The target was an ABM domain-containing protein from Pseudomonadota.

Target sequence: MAKILISAQIDLDPAQREEALRTARPHIAAALAEKGCIHYDWSACAMNPARVNVFEEWESEDALAAHFRDPAYTGMRDHIGKFGITGAVSNKYRVDAEAPVYNAQGNASEAFD

Starting binder sequence: SLADQFTDDQVREAFALIDAHRDELGGAGAFLLQAYERKGKDDMRFARFFLDAFFDTFRGSPLADEVLAIPNQ

Folding the sequences together gives this model.
Amino acid sequence: MAKILISAQIDLDPAQREEALRTARPHIAAALAEKGCIHYDWSACAMNPARVNVFEEWESEDALAAHFRDPAYTGMRDHIGKFGITGAVSNKYRVDAEAPVYNAQGNASEAFD
Amino acid sequence: SLADQFTDDQVREAFALIDAHRDELGGAGAFLLQAYERKGKDDMRFARFFLDAFFDTFRGSPLADEVLAIPNQ
């Protein structure tokens, strides 16, 4: 099963963003503890004060499917929904290749060898 | 981070104390205790992340103050 990445942008009330993220930490902890969760991060967008960026990495499609059934998923959705959501875009990506950005010499490389 | 003031054993003690008050903490506490049970018990880096989240979530509460005092005892 292929690794899955998620990249999402959620716009909310800029006056509430800091509190939304601070109080989201229990939900983030729950997601990080799920089987097959490799990365799960909710962060403030540096350029847009209304925006939260979400990045997730799941070891397989099965792990992501389990996440959508987990209370961590619904808990976070319900939590973040309290903070004046004005829009959201969320996309998932099936990974067919991955490689480090920096090669053995410490130089950036676009190669996937 | 506040959890960096704790030894590994003190982090375990912290979560035992938090768990003893589970019925007082609501859903946020339940999520943190579950995260500790599922992952933090076996990986102290994550346990410290979860303990810092506990301090942020329950800041100002008597329980958070009691837990924060563990390294001083």
């Amino acid at each position: 099963m292929a690794k899955i990445l998620i990249s999402a942008q959620i716009d909310l009330d800029p006056a509430q963003r800091e509190e939304a993220l601070r109080t989201a930490r229990p939900h983030i902890a729950a997601a990080l503890a799920e089987k097959g969760c490799i990365h799960y991060d909710w962060s403030a967008c540096a350029m847009n004060p209304a925006r939260v960026n979400v990045f997730e990495e799941w070891e397989s499609e099965d792990a992501l499917a389990a996440h959508f059934r987990d209370p961590a998923y619904t808990g976070m959705r319900d939590h973040i929904g309290k903070f004046g959501i004005t829009g959201a875009v969320s996309n998932k990506y099936r990974v067919d290749a991955e490689a480090p950005v920096y090669n053995a010499q410490g130089n950036a490389s676009e190669a996937f060898d | 981070s506040l959890a960096d003031q704790f030894t590994d054993d003190q982090v375990r003690e912290a979560f035992a104390l938090i768990d003893a008050h589970r019925d007082e903490l609501g859903g946020a506490g339940a999520f943190l205790l579950q995260a500790y049970e599922r992952k933090g018990k076996d990986d102290m880096r994550f346990a410290r992340f979860f303990l810092d989240a506990f301090f942020d979530t329950f800041r100002g509460s008597p329980l958070a103050d009691e837990v924060l005092a563990i390294p001083n005892q």

All structures and outcomes were computed rather than measured, with each effect judged by comparing predicted interfaces.

## Variant 1: Ala53 to Tyr

Ala53, on the binder's third helix, rested against the target's Arg25. With Ala53 to Tyr, predicted binding worsened greatly. The variant could not be placed reliably on the target, which suggested that a large, rigid aromatic ring did not fit there. The starting design remained the running best.

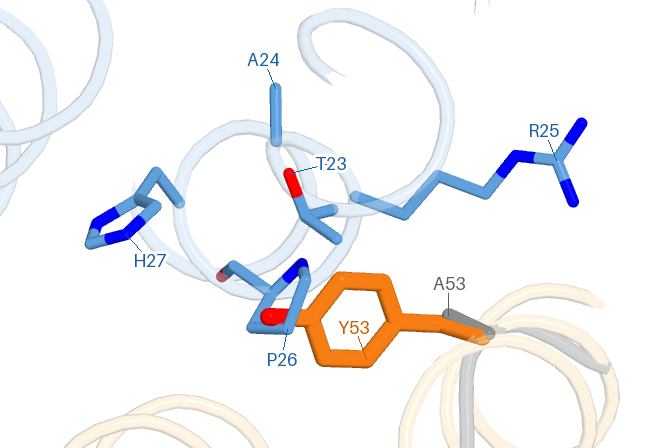
Ala53 to Tyr, laid onto the earlier design's pose near target Arg25 and Pro26, with the old side chain gray, the new one orange and target residues blue. Only one of the repeated predictions is pictured each time, with dashes for its possible hydrogen bonds; the text counts only contacts that most of the models share.

## Variant 2: Thr57 to Asp and Arg59 to Leu

The binder's Thr57 touched target Pro26, while its loop residue Arg59 lay against the like-charged target Arg22. Due to these two changes, the modelled interaction was severely undermined, and no dependable arrangement of the complex emerged. A carboxylate beside the nonpolar proline ring may have been costly, but neither change was tested alone.

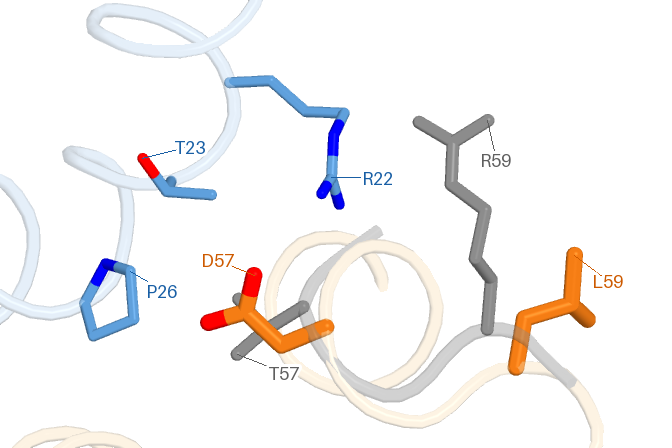
Thr57 to Asp and Arg59 to Leu, with target Arg22, Thr23 and Pro26.

## Variant 3: Arg59 to Glu

This change reversed the charge of the binder residue next to target Arg22. Engineered into the running best, it roughly preserved predicted binding and was not kept. Glu59 made no lasting contact with the target, so the opposite charges apparently never settled into a useful salt bridge.

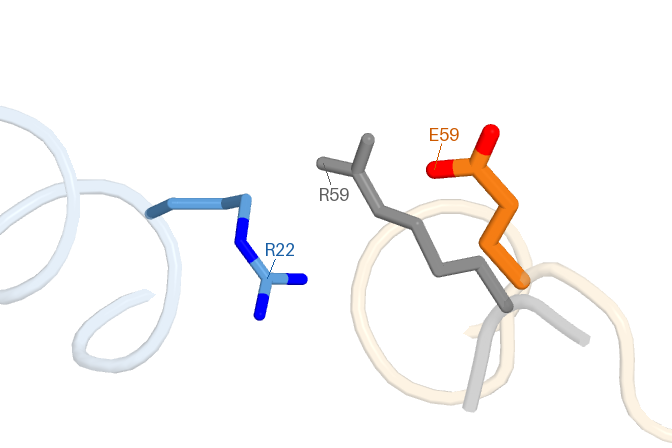
Arg59 to Glu, with target Arg22.

## Variant 4: Gly27 to Glu and Phe31 to Leu

On the binder's second helix, Gly27 had no consistent partner, whereas Phe31 lay across target Pro26, His27, Ala30 and Pro71. The predicted interaction between the target and this variant benefited, and both changes entered the running best.

Leu31 kept those contacts except Pro71, and Glu27 grazed target His27 and Gly75. Leucine may have fitted the patch more comfortably, or replacing a flexible glycine may have steadied the helix; the two contributions could not be separated.

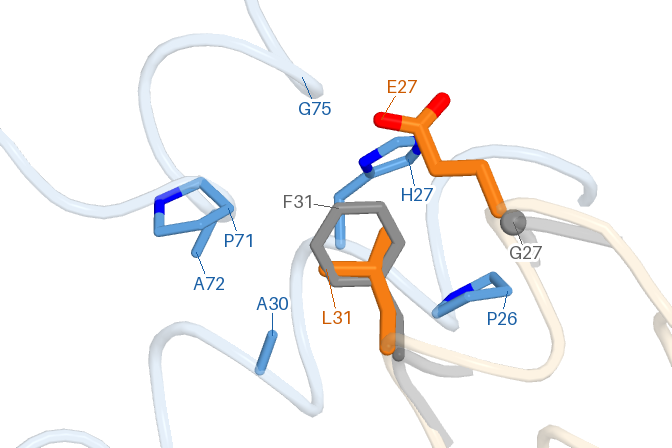
Gly27 to Glu and Phe31 to Leu, with target Pro26, His27, Ala30, Pro71 and Gly75.

## Variant 5: Ala35 to Leu

Ala35, on the binder's second helix, sat against target Ala29. Predicted binding with Ala35 to Leu worsened sharply, leaving no trustworthy bound structure. Facing alanines let helices approach closely, and the larger leucine probably held them apart.

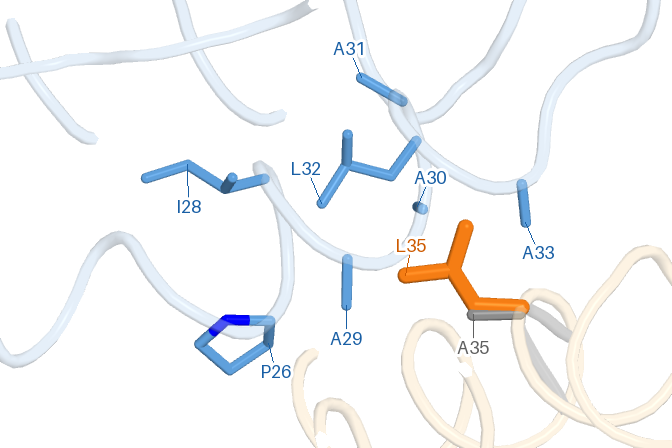
Ala35 to Leu, laid onto the earlier design's pose, with target Ala29 and its neighbours.

## Variant 6: Leu31 to Met and Asp56 to Tyr

The binder's Leu31 touched target Pro26, His27 and Ala30. Its Asp56 lay against target Arg22 and Arg25, making a backbone hydrogen bond to the former and a salt bridge to the latter. Due to the paired changes, the computed interaction was badly undermined.

Met31 traded His27 for target Pro71. Tyr56 kept the hydrogen bond and still touched Arg25, but could form no salt bridge. New contacts elsewhere, including binder Phe49 with target Leu32, did not compensate. Losing the charge pair was a plausible cause, although the methionine could also have contributed.

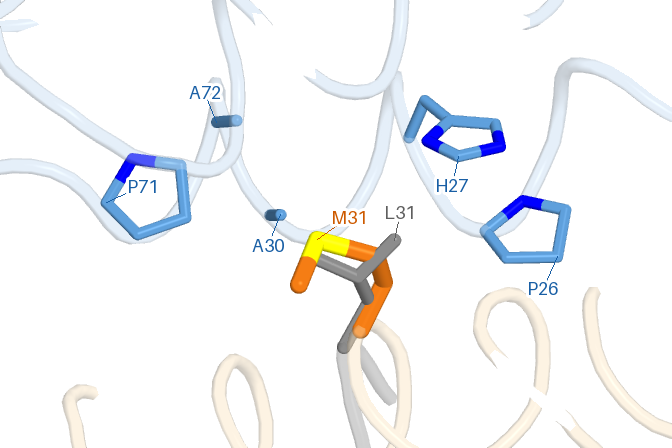
Leu31 to Met, with target Pro26, His27, Ala30 and Pro71.

## Variant 7: Phe50 to Asp

Phe50, on the binder's third helix, covered target Ala29 and Ala33. Introduced into the running best, Phe50 to Asp loosened predicted binding. Asp50 only brushed Ala29, although binder Leu31 reached target Pro71 and binder Gln34 gained a hydrogen bond to target Asp70. The likely cost was a charge beside a nonpolar surface, where nothing could replace the water it would shed.

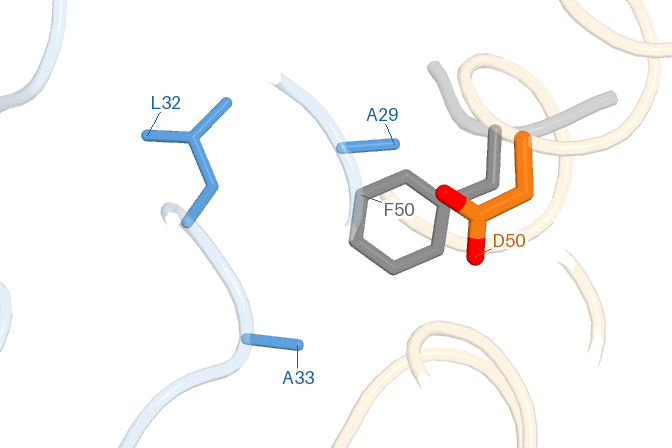
Phe50 to Asp, with target Ala29, Leu32 and Ala33.

## Variant 8: Lys39 to Ile

Lys39, on the binder's second helix, hydrogen-bonded to the backbone of target Leu32 and leaned on target Ala33. The modelled interaction between the target and the Lys39 to Ile variant suffered heavily, and the binder's placement became uncertain. A branched hydrocarbon presumably could not stand in for lysine's long reach and polar tip near the end of the target helix.

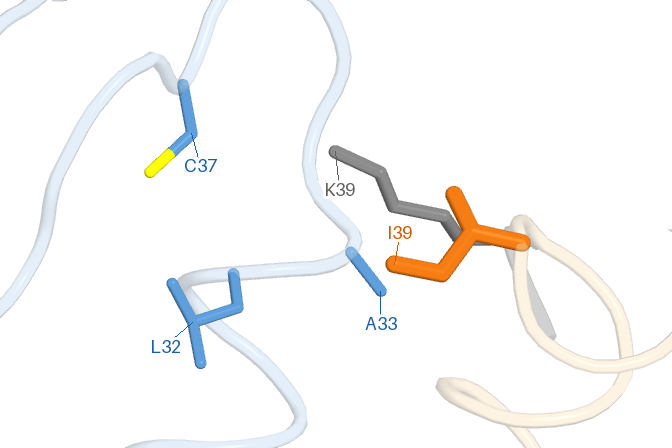
Lys39 to Ile, with target Leu32, Ala33 and Cys37.

## Variant 9: Asp52 to Glu and Arg59 to Met

The binder's Asp52 only skimmed target Arg25, and its Arg59 sat near target Arg22. Predicted binding with these two changes worsened greatly. Neither new side chain held a contact with the target. So little had been lost that the contacts did not explain the size of the drop.

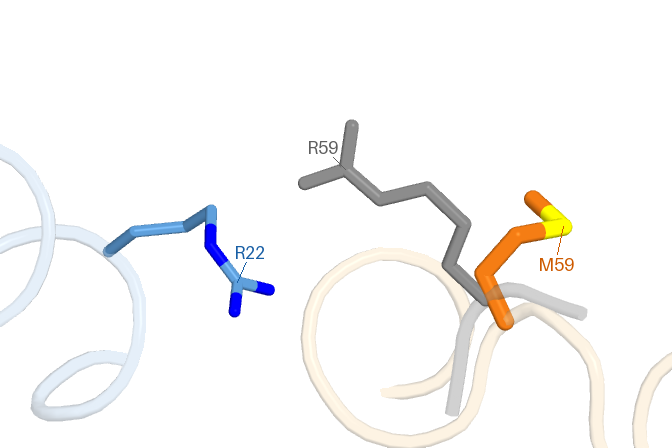
Arg59 to Met, with target Arg22.

## Variant 10: Phe50 to Val

The running best, still variant 4, had Phe50 against target Ala29 and Ala33. Due to Phe50 to Val, the predicted interaction was reinforced, and the change was carried forward.

Val50 scarcely reached Ala29, but binder Leu31 gained target Pro71, binder Phe46 gained target Ala33, and binder Gln34 hydrogen-bonded to target Asp70. Meanwhile, the binder's Lys39 lost its hydrogen bond and its Ala53 eased away from target Arg25. A smaller residue may have let the helices resettle. Aspartate had brought the same Leu31 and Gln34 contacts yet fared worse, so staying nonpolar probably mattered too.

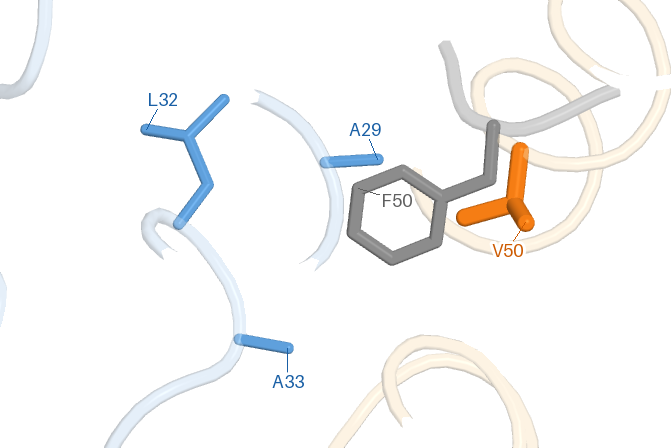
Phe50 to Val, with target Ala29, Leu32 and Ala33.

## Variant 11: Lys39 to Leu and Phe46 to Met

The binder's Lys39 now simply rested on target Ala33, while its Phe46 covered target Leu32 and Ala33. Built into the running best, the two changes loosened predicted binding drastically, and no reliable complex was obtained. Either could have been responsible, though the result echoed the earlier hydrophobic replacement of Lys39. With its hydrogen bond already absent, that bond could not account for this loss.

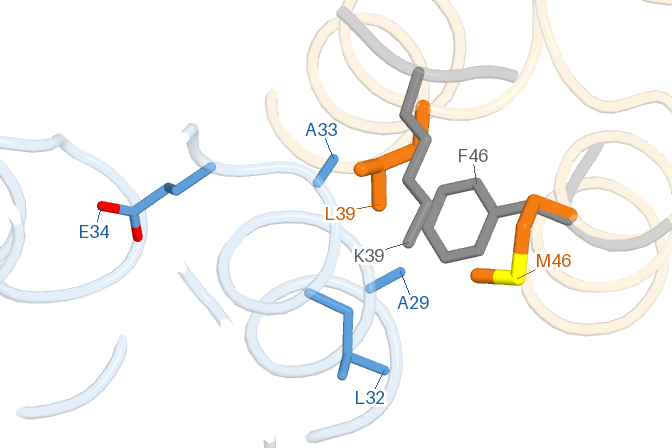
Lys39 to Leu and Phe46 to Met, laid onto the earlier design's pose, with target Ala29, Leu32, Ala33 and Glu34.

## Variant 12: Ala35 to Leu alongside Val50

The binder's Ala35 still faced target Ala29, and leucine was now tried in the design carrying Val50. The computed interaction between the target and this variant suffered severely, again without a well-defined bound position. The same result in both backgrounds strengthened the inference that this spot had little spare room.

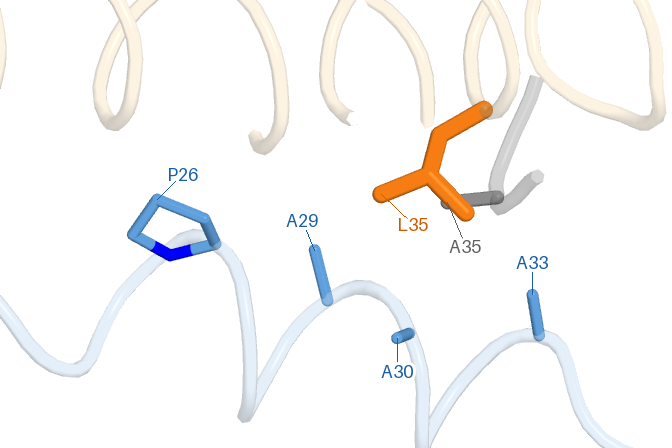
Ala35 to Leu, with target Pro26, Ala29, Ala30 and Ala33.

## Variant 13: Asp65 to Arg

Asp65, on the binder's fourth helix, had no regular contact with the target. Predicted binding with Asp65 to Arg held about level, and the running best was unchanged. Arg65 found no partner either, so the reversed charge was probably too distant to matter.

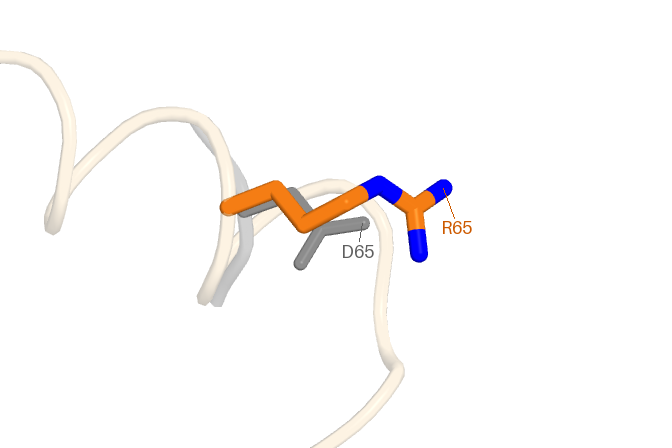
Asp65 to Arg, with no target residue near enough to draw.

## Variant 14: Val11 to Ala

Val11 lay on the binder's first helix, away from the interface. After Val11 to Ala, the modelled interaction was essentially undisturbed, and the change was not retained. Ala11 likewise stayed clear of the target, and the trimming apparently had little effect on the binding face.

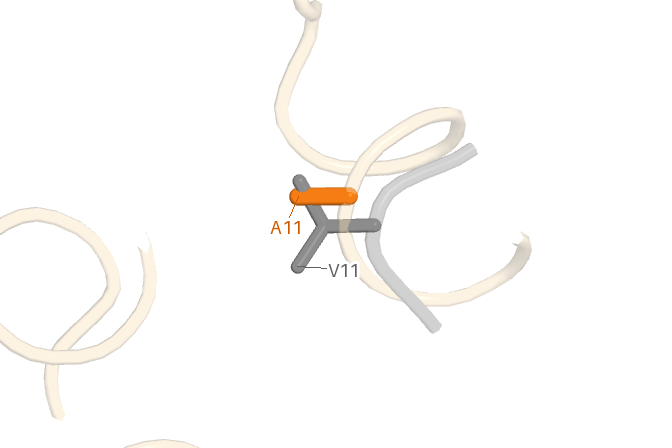
Val11 to Ala, with no target residue close enough to show.

## Variant 15: Ala53 to Lys and Asp56 to Ser

The binder's Ala53 lightly touched target Arg25. Its Asp56 now formed salt bridges with both target Arg22 and Arg25, besides the backbone hydrogen bond to Arg22. Engineered into the running best, these changes greatly loosened predicted binding, and the binder could not be positioned with confidence. Adding a positive charge while removing a negative one probably suited the arginines poorly, although each change's share was unknown.

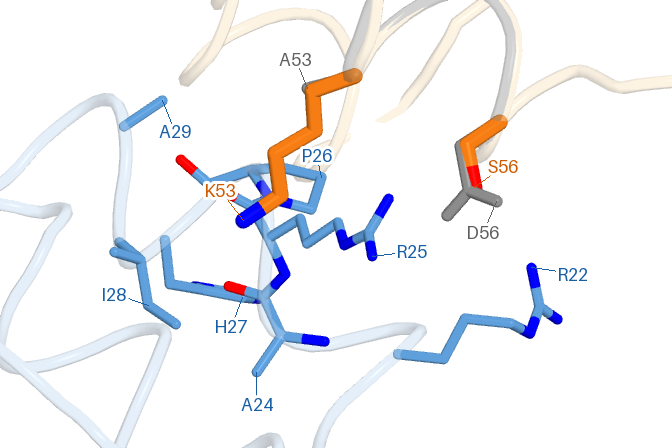
Ala53 to Lys and Asp56 to Ser, laid onto the earlier design's pose, with target Arg22, Arg25, Pro26 and Ala29.

## Variant 16: Ala53 to Ile

Here the binder's Ala53, with its glancing contact to target Arg25, was changed alone. The predicted interaction between the target and the Ala53 to Ile variant benefited, making it the running best.

Ile53 nestled against target Arg25 and Pro26, while binder Asp56 lost its backbone hydrogen bond but kept its salt bridges. Isoleucine likely filled space beside the proline ring and the arginine's hydrocarbon stem. Tyrosine may have been too bulky for that space, though it had been tested in the starting design, which still carried Phe50.

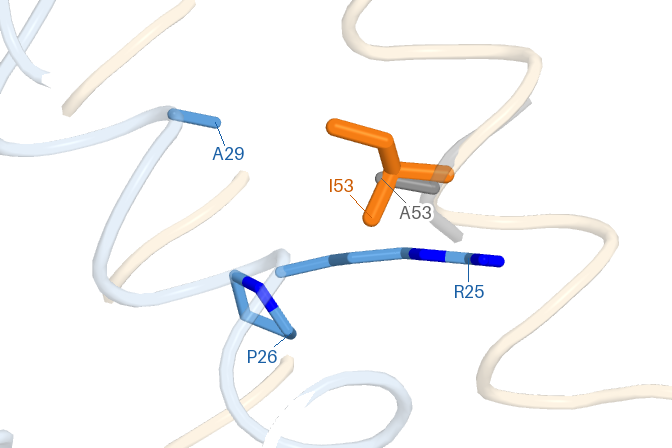
Ala53 to Ile, with target Arg25, Pro26 and Ala29.

## The overall best and what the predictions favored

Variant 16 was the overall best, with predicted binding far better than that of the starting design. It carried Gly27 to Glu, Phe31 to Leu, Phe50 to Val and Ala53 to Ile.

Final binder sequence: SLADQFTDDQVREAFALIDAHRDELGEAGALLLQAYERKGKDDMRFARFVLDIFFDTFRGSPLADEVLAIPNQ

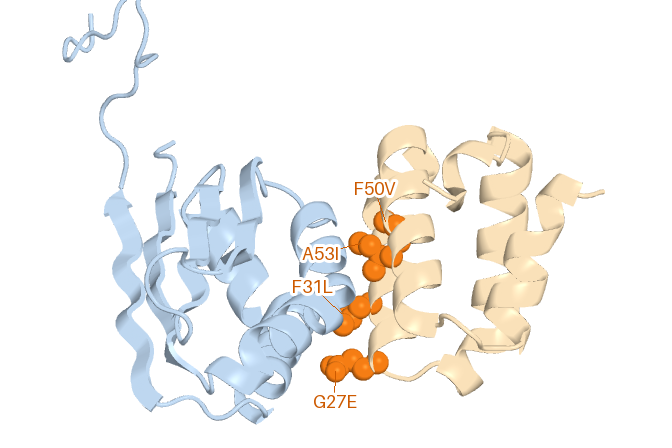
The whole final complex, with the target pale blue, the binder pale orange and side chains that differ from the start as orange spheres.

The predictions favored a largely nonpolar face on the binder's second and third helices, laid along the target helix from Pro26 to Ala33. The binder's Ala28, Leu31, Leu32 and Ile53 gathered around target Pro26, and its aromatic Phe46 and Phe49 covered target Leu32. The preferred size depended on the binder position: tiny at 35, opposite target Ala29, small and nonpolar at 50, and medium-sized and aliphatic at 53.

Around that face, the favored designs matched the target's charges. Binder Asp56 paired with target Arg22 and Arg25, binder Arg38 and Gln34 engaged target Asp70, and binder Lys39 was retained beside target Ala33. The single changes at binder positions 11, 59 and 65 made little difference.

The predictions argued against extra bulk at binder position 35, a branched hydrophobic residue at 39, a negative charge at 50 and a large aromatic ring at 53. On the weaker evidence of paired changes, they also disfavored removing the acid at 56, replacing Phe46, or placing a positive charge at 53 or a negative one at 57.